Interviewer: The target is a Holliday junction resolvase from Veillonella, and the site is a helical surface with a neighboring strand and loops.

The target sequence is: MIKIKLDLEYPSLNEYIQAERSNRYKGAKLKKDYTEATQLMVARYRGAVKSKADIHFEWHTSRRVDPDNLDFARKFILDGLVRAGVLIDDNQAYIGRLSSEVVKDKQGYVIVMIKEQGYDVK

The starting minibinder, 65 residues long, is: DEIEEEEDGFSFSTIEELIEAIRELLRKIKEFAKNDDEHSRQFIRVYAKALIKALKELIRRLESQ

How do they meet?

Designer: Through two binder helices. On the first, Leu25 rests against target Leu40 and Phe32 against target Asp33. On the second, Phe43, Val46 and Tyr47 cover a largely nonpolar patch, flanked by polar contacts. However plausible they sound, all structures and binding effects here are computed, not measured.

Interviewer: The first candidate changes the binder's lysine 28 to asparagine and phenylalanine 32 to histidine. What happens?

Designer: It scores below the parent sequence, our best design so far. Both positions are on the first helix. Asn28 escapes the like charge of target Lys32 but gives up a salt bridge to target Glu36, and His32 only grazes target Asp33. Those losses probably outweigh the relief.

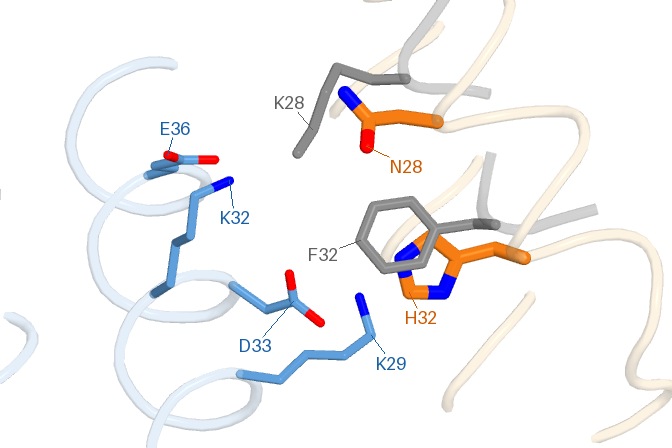
Lysine 28 to asparagine and phenylalanine 32 to histidine, with old side chains gray, new ones orange, and target Lys29, Lys32, Asp33 and Glu36 blue. These views use one predicted model apiece and draw its polar contacts as dashes; the text counts only contacts that most of the models share.

Interviewer: What about glutamate 5 to proline, phenylalanine 32 to tyrosine and glutamine 42 to arginine?

Designer: That is a predicted loss. Tyr32 adds a hydrogen bond to target Asp33, but on the second helix Arg42 drops glutamine's bond to the backbone of target Glu9. The binder shifts, and its Ala50 leaves target Leu40. Loop position 5 makes no lasting contact either way.

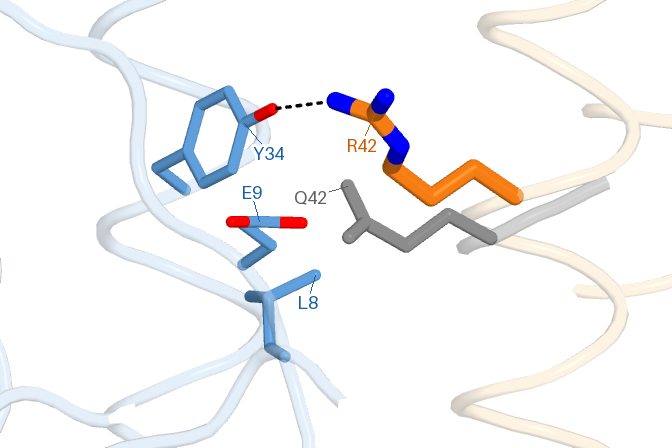
Glutamine 42 to arginine, beside target Leu8, Glu9 and Tyr34.

Interviewer: And glutamine 42 to histidine, phenylalanine 43 to isoleucine and tyrosine 47 to valine?

Designer: The calculation disfavors it. In the parent sequence, Phe43 sits among target Leu8, Asp33, Tyr34 and Ala37, while Tyr47 covers target Leu40. The candidate cannot be placed reliably, but its smaller, beta-branched side chains may cover less surface and suit a helix less well.

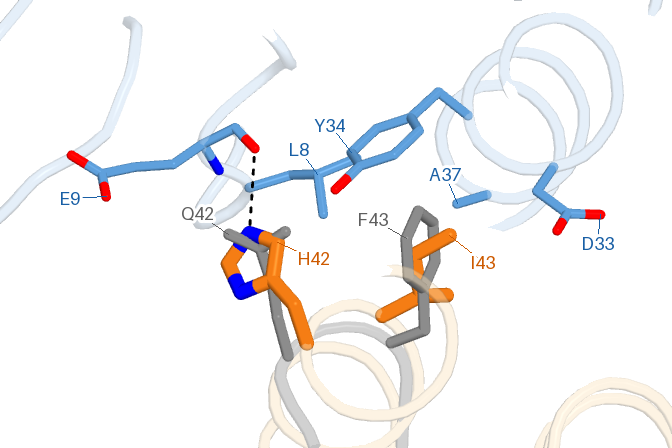
Phenylalanine 43 to isoleucine and glutamine 42 to histidine, near target Leu8, Glu9 and Tyr34.

Interviewer: How do phenylalanine 43 to alanine, valine 46 to isoleucine and lysine 49 to glutamine fare?

Designer: They bring a large predicted loss. Alanine removes the ring, and neutral glutamine cannot reproduce Lys49's salt bridge to target Asp7. With the binding geometry uncertain, there is no telling whether Ile46 keeps valine's contact with target Met41.

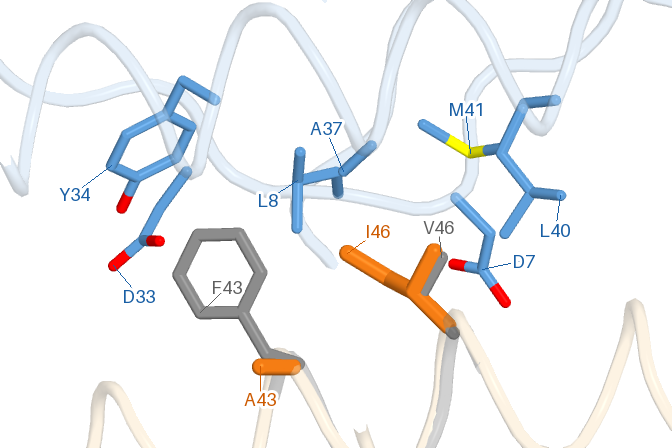
Valine 46 to isoleucine and phenylalanine 43 to alanine, overlaid on the parent pose near target Leu8, Tyr34 and Met41.

Interviewer: Take phenylalanine 43 to glutamate with lysine 49 to asparagine.

Designer: This is expected to be a much weaker binder. No dependable arrangement emerges, but a carboxylate would plausibly be costly to bury beside target Leu8 and Ala37, and target Asp7 again loses its charged partner.

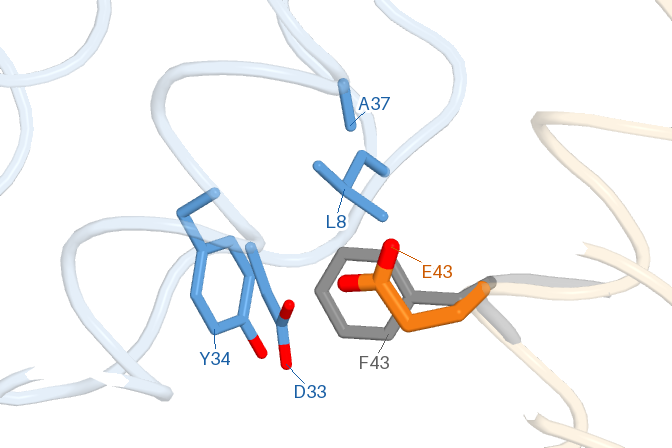
Phenylalanine 43 to glutamate, overlaid on the parent pose among target Leu8, Asp33, Tyr34 and Ala37.

Interviewer: What of glutamate 6 to histidine, glutamate 7 to aspartate and phenylalanine 43 to leucine?

Designer: The modelled interaction gets stronger, and all three mutations enter the parent sequence. Leu43 keeps only target Asp33 and Tyr34, but the binder resettles, bringing its His39 against target Leu30 and its Tyr47 against target Ala37. Leucine, nonpolar and comfortable in a helix, may allow a better fit. In the binder's loop, His6 has no stable partner and Asp7 just brushes target Arg44, though either could contribute.

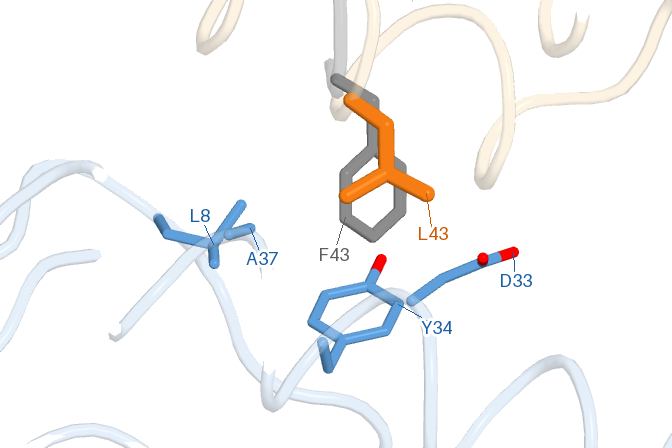
Phenylalanine 43 to leucine, among target Leu8, Asp33, Tyr34 and Ala37.

Interviewer: Next come phenylalanine 32 to tyrosine, glutamine 42 to tyrosine and tyrosine 47 to glutamate.

Designer: That candidate scores far below the parent sequence. Its placement is unresolved, so the clues lie in what is removed: Gln42's hydrogen bonds to target Glu9 and Tyr34, and Tyr47's ring over target Ala37 and Leu40. Glutamate seems a poor match for that nonpolar pair.

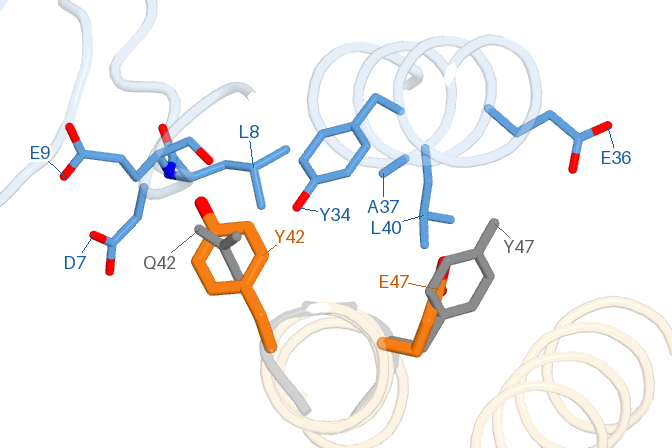
Glutamine 42 to tyrosine and tyrosine 47 to glutamate, overlaid on the parent pose near target Glu9, Tyr34, Ala37 and Leu40.

Interviewer: And valine 46 to phenylalanine with tyrosine 47 to serine?

Designer: The calculation strongly disfavors them and settles on no trustworthy pose. Serine is probably too small to cover target Leu40, while phenylalanine may crowd the spot where valine meets target Met41.

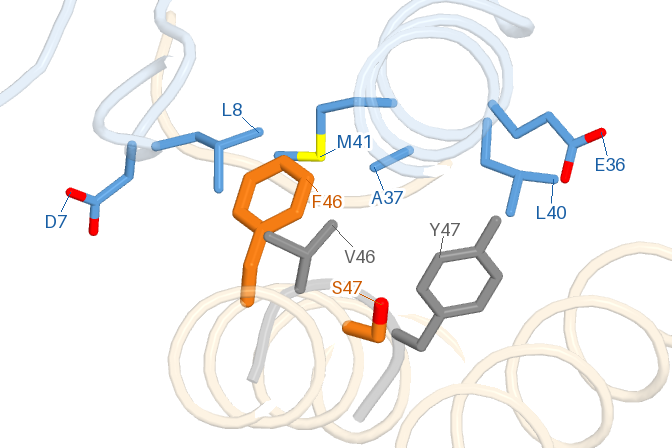
Valine 46 to phenylalanine and tyrosine 47 to serine, near target Ala37, Leu40 and Met41.

Interviewer: What follows from phenylalanine 32 to methionine and valine 46 to arginine?

Designer: The modelled interaction gets weaker. Met32 still lies against target Asp33, and Arg46 reaches target Asp7 and Leu8 as well as Met41. But the binder moves, losing its Glu31 salt bridge to target Lys29 and its Ala50 contact with target Leu40. Accommodating arginine may cost more than its reach earns.

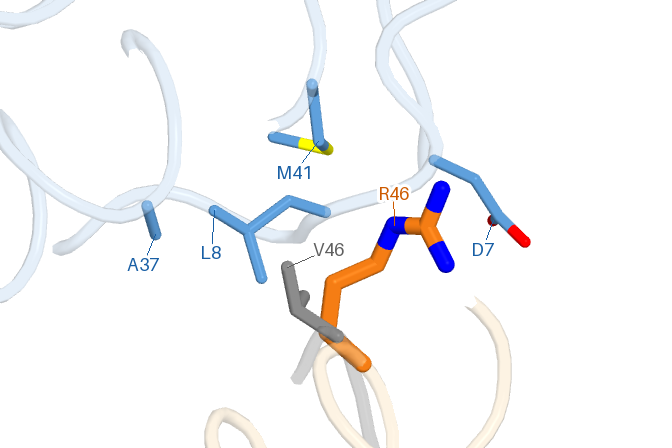
Valine 46 to arginine, beside target Asp7, Leu8, Ala37 and Met41.

Interviewer: Consider phenylalanine 10 to arginine, leucine 25 to phenylalanine and glutamate 38 to lysine.

Designer: They give a predicted gain, and all are carried forward. Phe25 offers target Leu40 a broader nonpolar face than leucine does. Lys38, on the second helix, only skims target Glu15, but the charge reversal may suit that acidic neighbor. Loop residue Arg10 lightly meets target Ala43 and Arg44. Binder Arg45 also gains a salt bridge and a backbone hydrogen bond with target Asp7, while Tyr47 leaves target Ala37. No single mutation can take the credit.

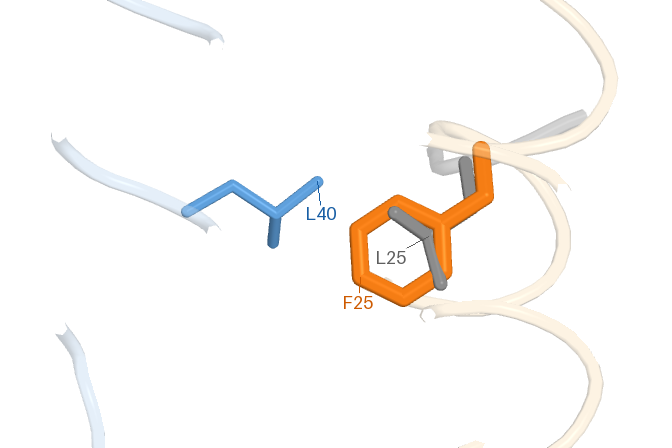
Leucine 25 to phenylalanine, beside target Leu40.

Interviewer: How about aspartate 8 to methionine, arginine 10 to isoleucine and leucine 43 to asparagine?

Designer: The predicted loss is large, and the candidate's position is uncertain. The two original loop residues make only glancing contact around target Arg44, so the likelier cause is replacing leucine with a polar amide against target Asp33 and Tyr34.

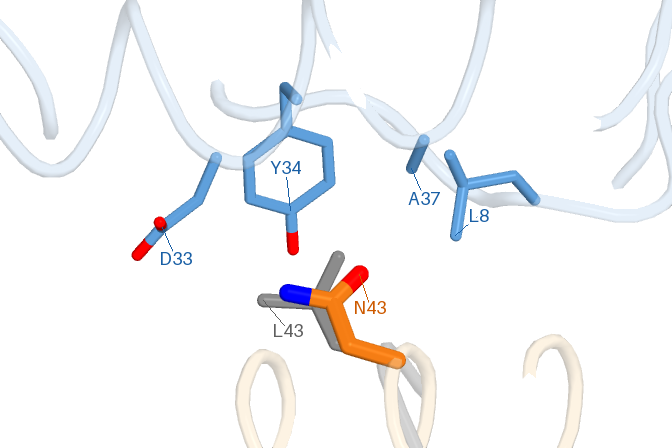
Leucine 43 to asparagine, overlaid on the parent pose among target Leu8, Asp33, Tyr34 and Ala37.

Interviewer: And histidine 39 to asparagine with glutamine 42 to arginine?

Designer: It scores about level with the parent sequence, which stays. Asn39 loses target Pro11 but preserves the hydrogen bond to target Tyr34. Arg42 exchanges glutamine's hydrogen bonds for salt bridges to target Glu9 and Glu15, while approaching the like charge of target Arg63. The trades appear to cancel.

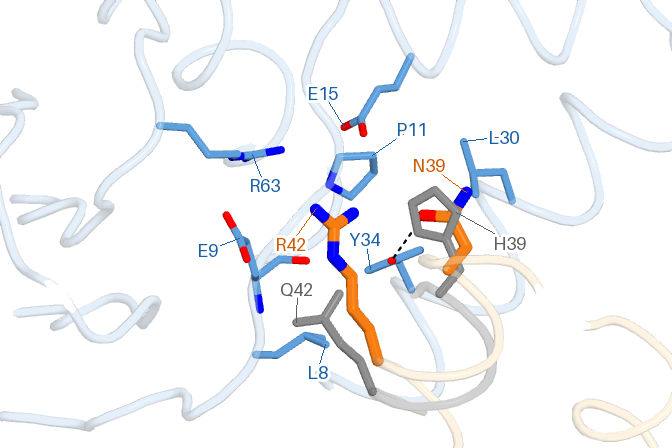
Glutamine 42 to arginine and histidine 39 to asparagine, near target Glu9, Glu15, Tyr34 and Arg63.

Interviewer: What do aspartate 8 to serine, phenylalanine 32 to glycine and lysine 38 to glycine do?

Designer: The candidate is expected to be a far weaker binder. The ring against target Asp33 disappears, along with light contacts to target Arg44 and Glu15. That seems little for so large a drop, but a flexible glycine in each helix may also destabilize the binder.

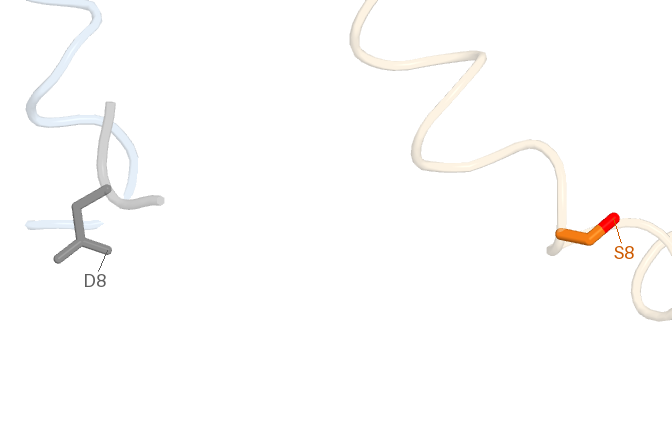
Aspartate 8 to serine, with the old binder overlaid on the new pose and no target residue near enough to draw.

Interviewer: Take lysine 28 to threonine, arginine 45 to tyrosine and valine 46 to tyrosine.

Designer: The modelled interaction gets much weaker. Tyr46 spreads over target Ala37, Leu40 and Met41, and binder Glu4 finds target Arg44 as the pose changes. However, the salt bridges from Lys28, Arg45 and Glu31 to target Glu36, Asp7 and Lys29 vanish. The added contact apparently cannot replace them.

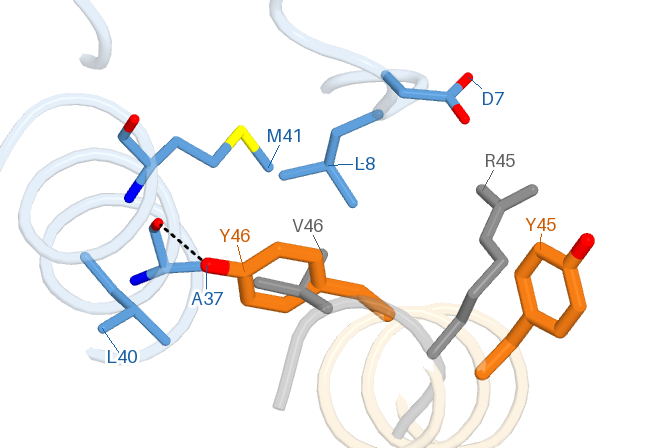
Valine 46 to tyrosine and arginine 45 to tyrosine, near target Asp7, Ala37, Leu40 and Met41.

Interviewer: What about phenylalanine 12 to tyrosine and valine 46 to glycine?

Designer: The calculation favors the pair, and both join the parent sequence. Loop residue Tyr12 leans on target Arg44, where phenylalanine has no lasting contact. Gly46 gives up valine's packing against target Ala37 and Met41, but may let the helices settle differently: Phe25 now reaches target Met41, Glu24 target Leu40, and Arg10 target Tyr45. That seems to outweigh losses such as Glu31's salt bridge to target Lys29.

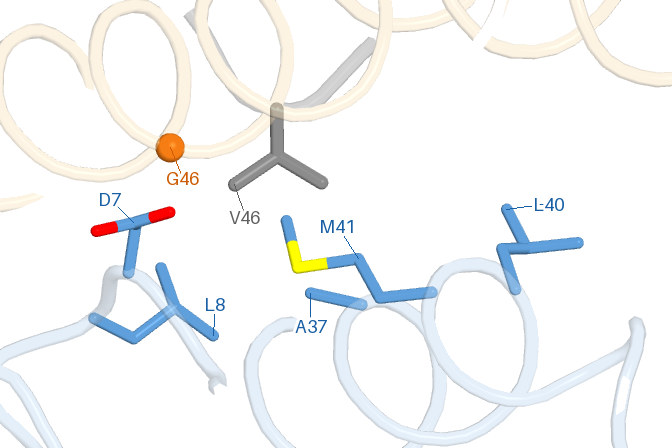
Valine 46 to glycine, near target Asp7, Leu8, Ala37 and Met41.

Interviewer: And tyrosine 12 to phenylalanine, leucine 43 to asparagine and tyrosine 47 to leucine?

Designer: That scores far below the parent sequence. Phe12 still meets target Arg44, which points toward the helix mutations. In a shifted pose, Asn43 trades packing against target Asp33 and Tyr34 for contacts around target Leu8 and Glu9 and new hydrogen bonds. Leu47 keeps target Met41 but loses Leu40 and Ala37, including tyrosine's bond to the latter's backbone.

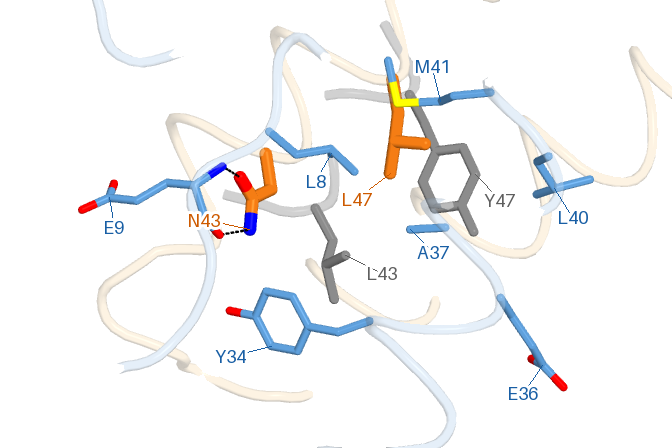
Tyrosine 47 to leucine and leucine 43 to asparagine, near target Glu9, Tyr34, Ala37 and Met41.

Interviewer: How do glutamate 5 to leucine, glycine 46 to phenylalanine and lysine 53 to glutamate fare?

Designer: They bring a predicted loss. Phe46 touches target Leu8, Ala37, Leu40 and Met41, and Leu5 finds target Tyr45, but the binder shifts and its Arg10, Tyr12 and Glu24 lose contacts. On the second helix, Glu53 forfeits lysine's salt bridge to target Asp7 and hydrogen bond to the backbone of target Lys5. Bulk, charge reversal or both could be responsible.

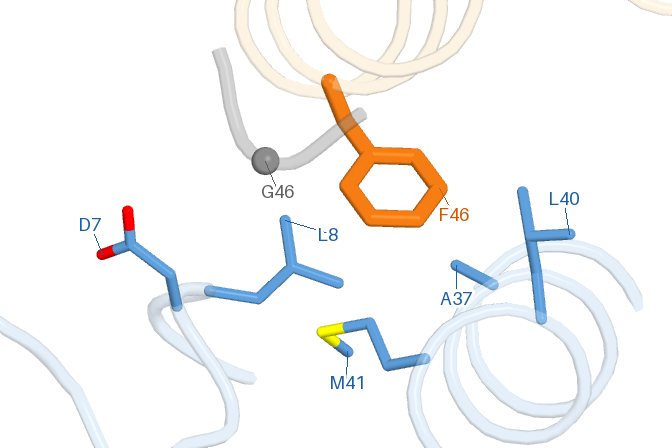
Glycine 46 to phenylalanine, among target Leu8, Ala37, Leu40 and Met41.

Interviewer: Which design comes out best?

Designer: The one carrying His6, Asp7, Arg10, Tyr12, Phe25, Lys38, Leu43 and Gly46. It scores far above the start, with a confidently predicted interface.

Its sequence is: DEIEEHDDGRSYSTIEELIEAIREFLRKIKEFAKNDDKHSRQLIRGYAKALIKALKELIRRLESQ

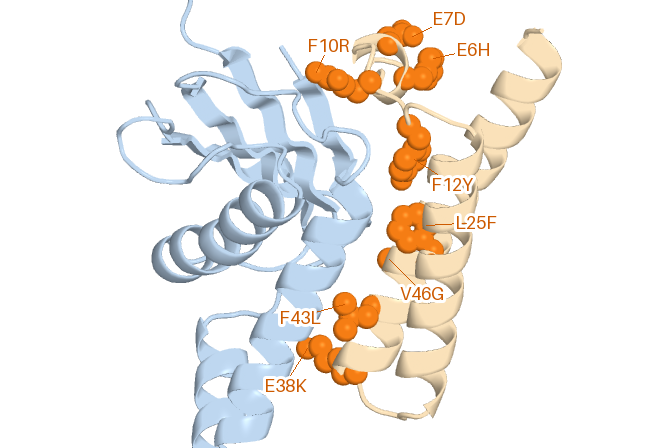
The final complex, with the target pale blue, the binder pale orange, and side chains that differ from the start as orange spheres.

Interviewer: So what does this target want from a binder?

Designer: The predictions favor nonpolar cover for the target helix that runs through Asp33 and Met41. The binder supplies phenylalanines at 25 and 32, leucine at 43, and tyrosine at 47, which both covers the surface and hydrogen-bonds to the backbone of target Ala37. Position 46 seems best kept small, since every candidate with something larger than valine there is disfavored.

Around that center, they favor positive side chains facing the target's acids: Lys28 for target Glu36, Lys38 for target Glu15, and Lys49 and Lys53 for target Asp7. Binder positions 39 and 42 suit polar partners for target Tyr34 and Glu9, with some latitude. In the binder's loop, Asp8, Arg10 and Tyr12 extend the interface to target Arg44 and Tyr45.

They argue against a polar or tiny residue at binder position 43, removing the ring at 47, replacing Phe32, and giving up salt bridges for bulk. Because the mutations come in groups, each of these preferences remains an inference.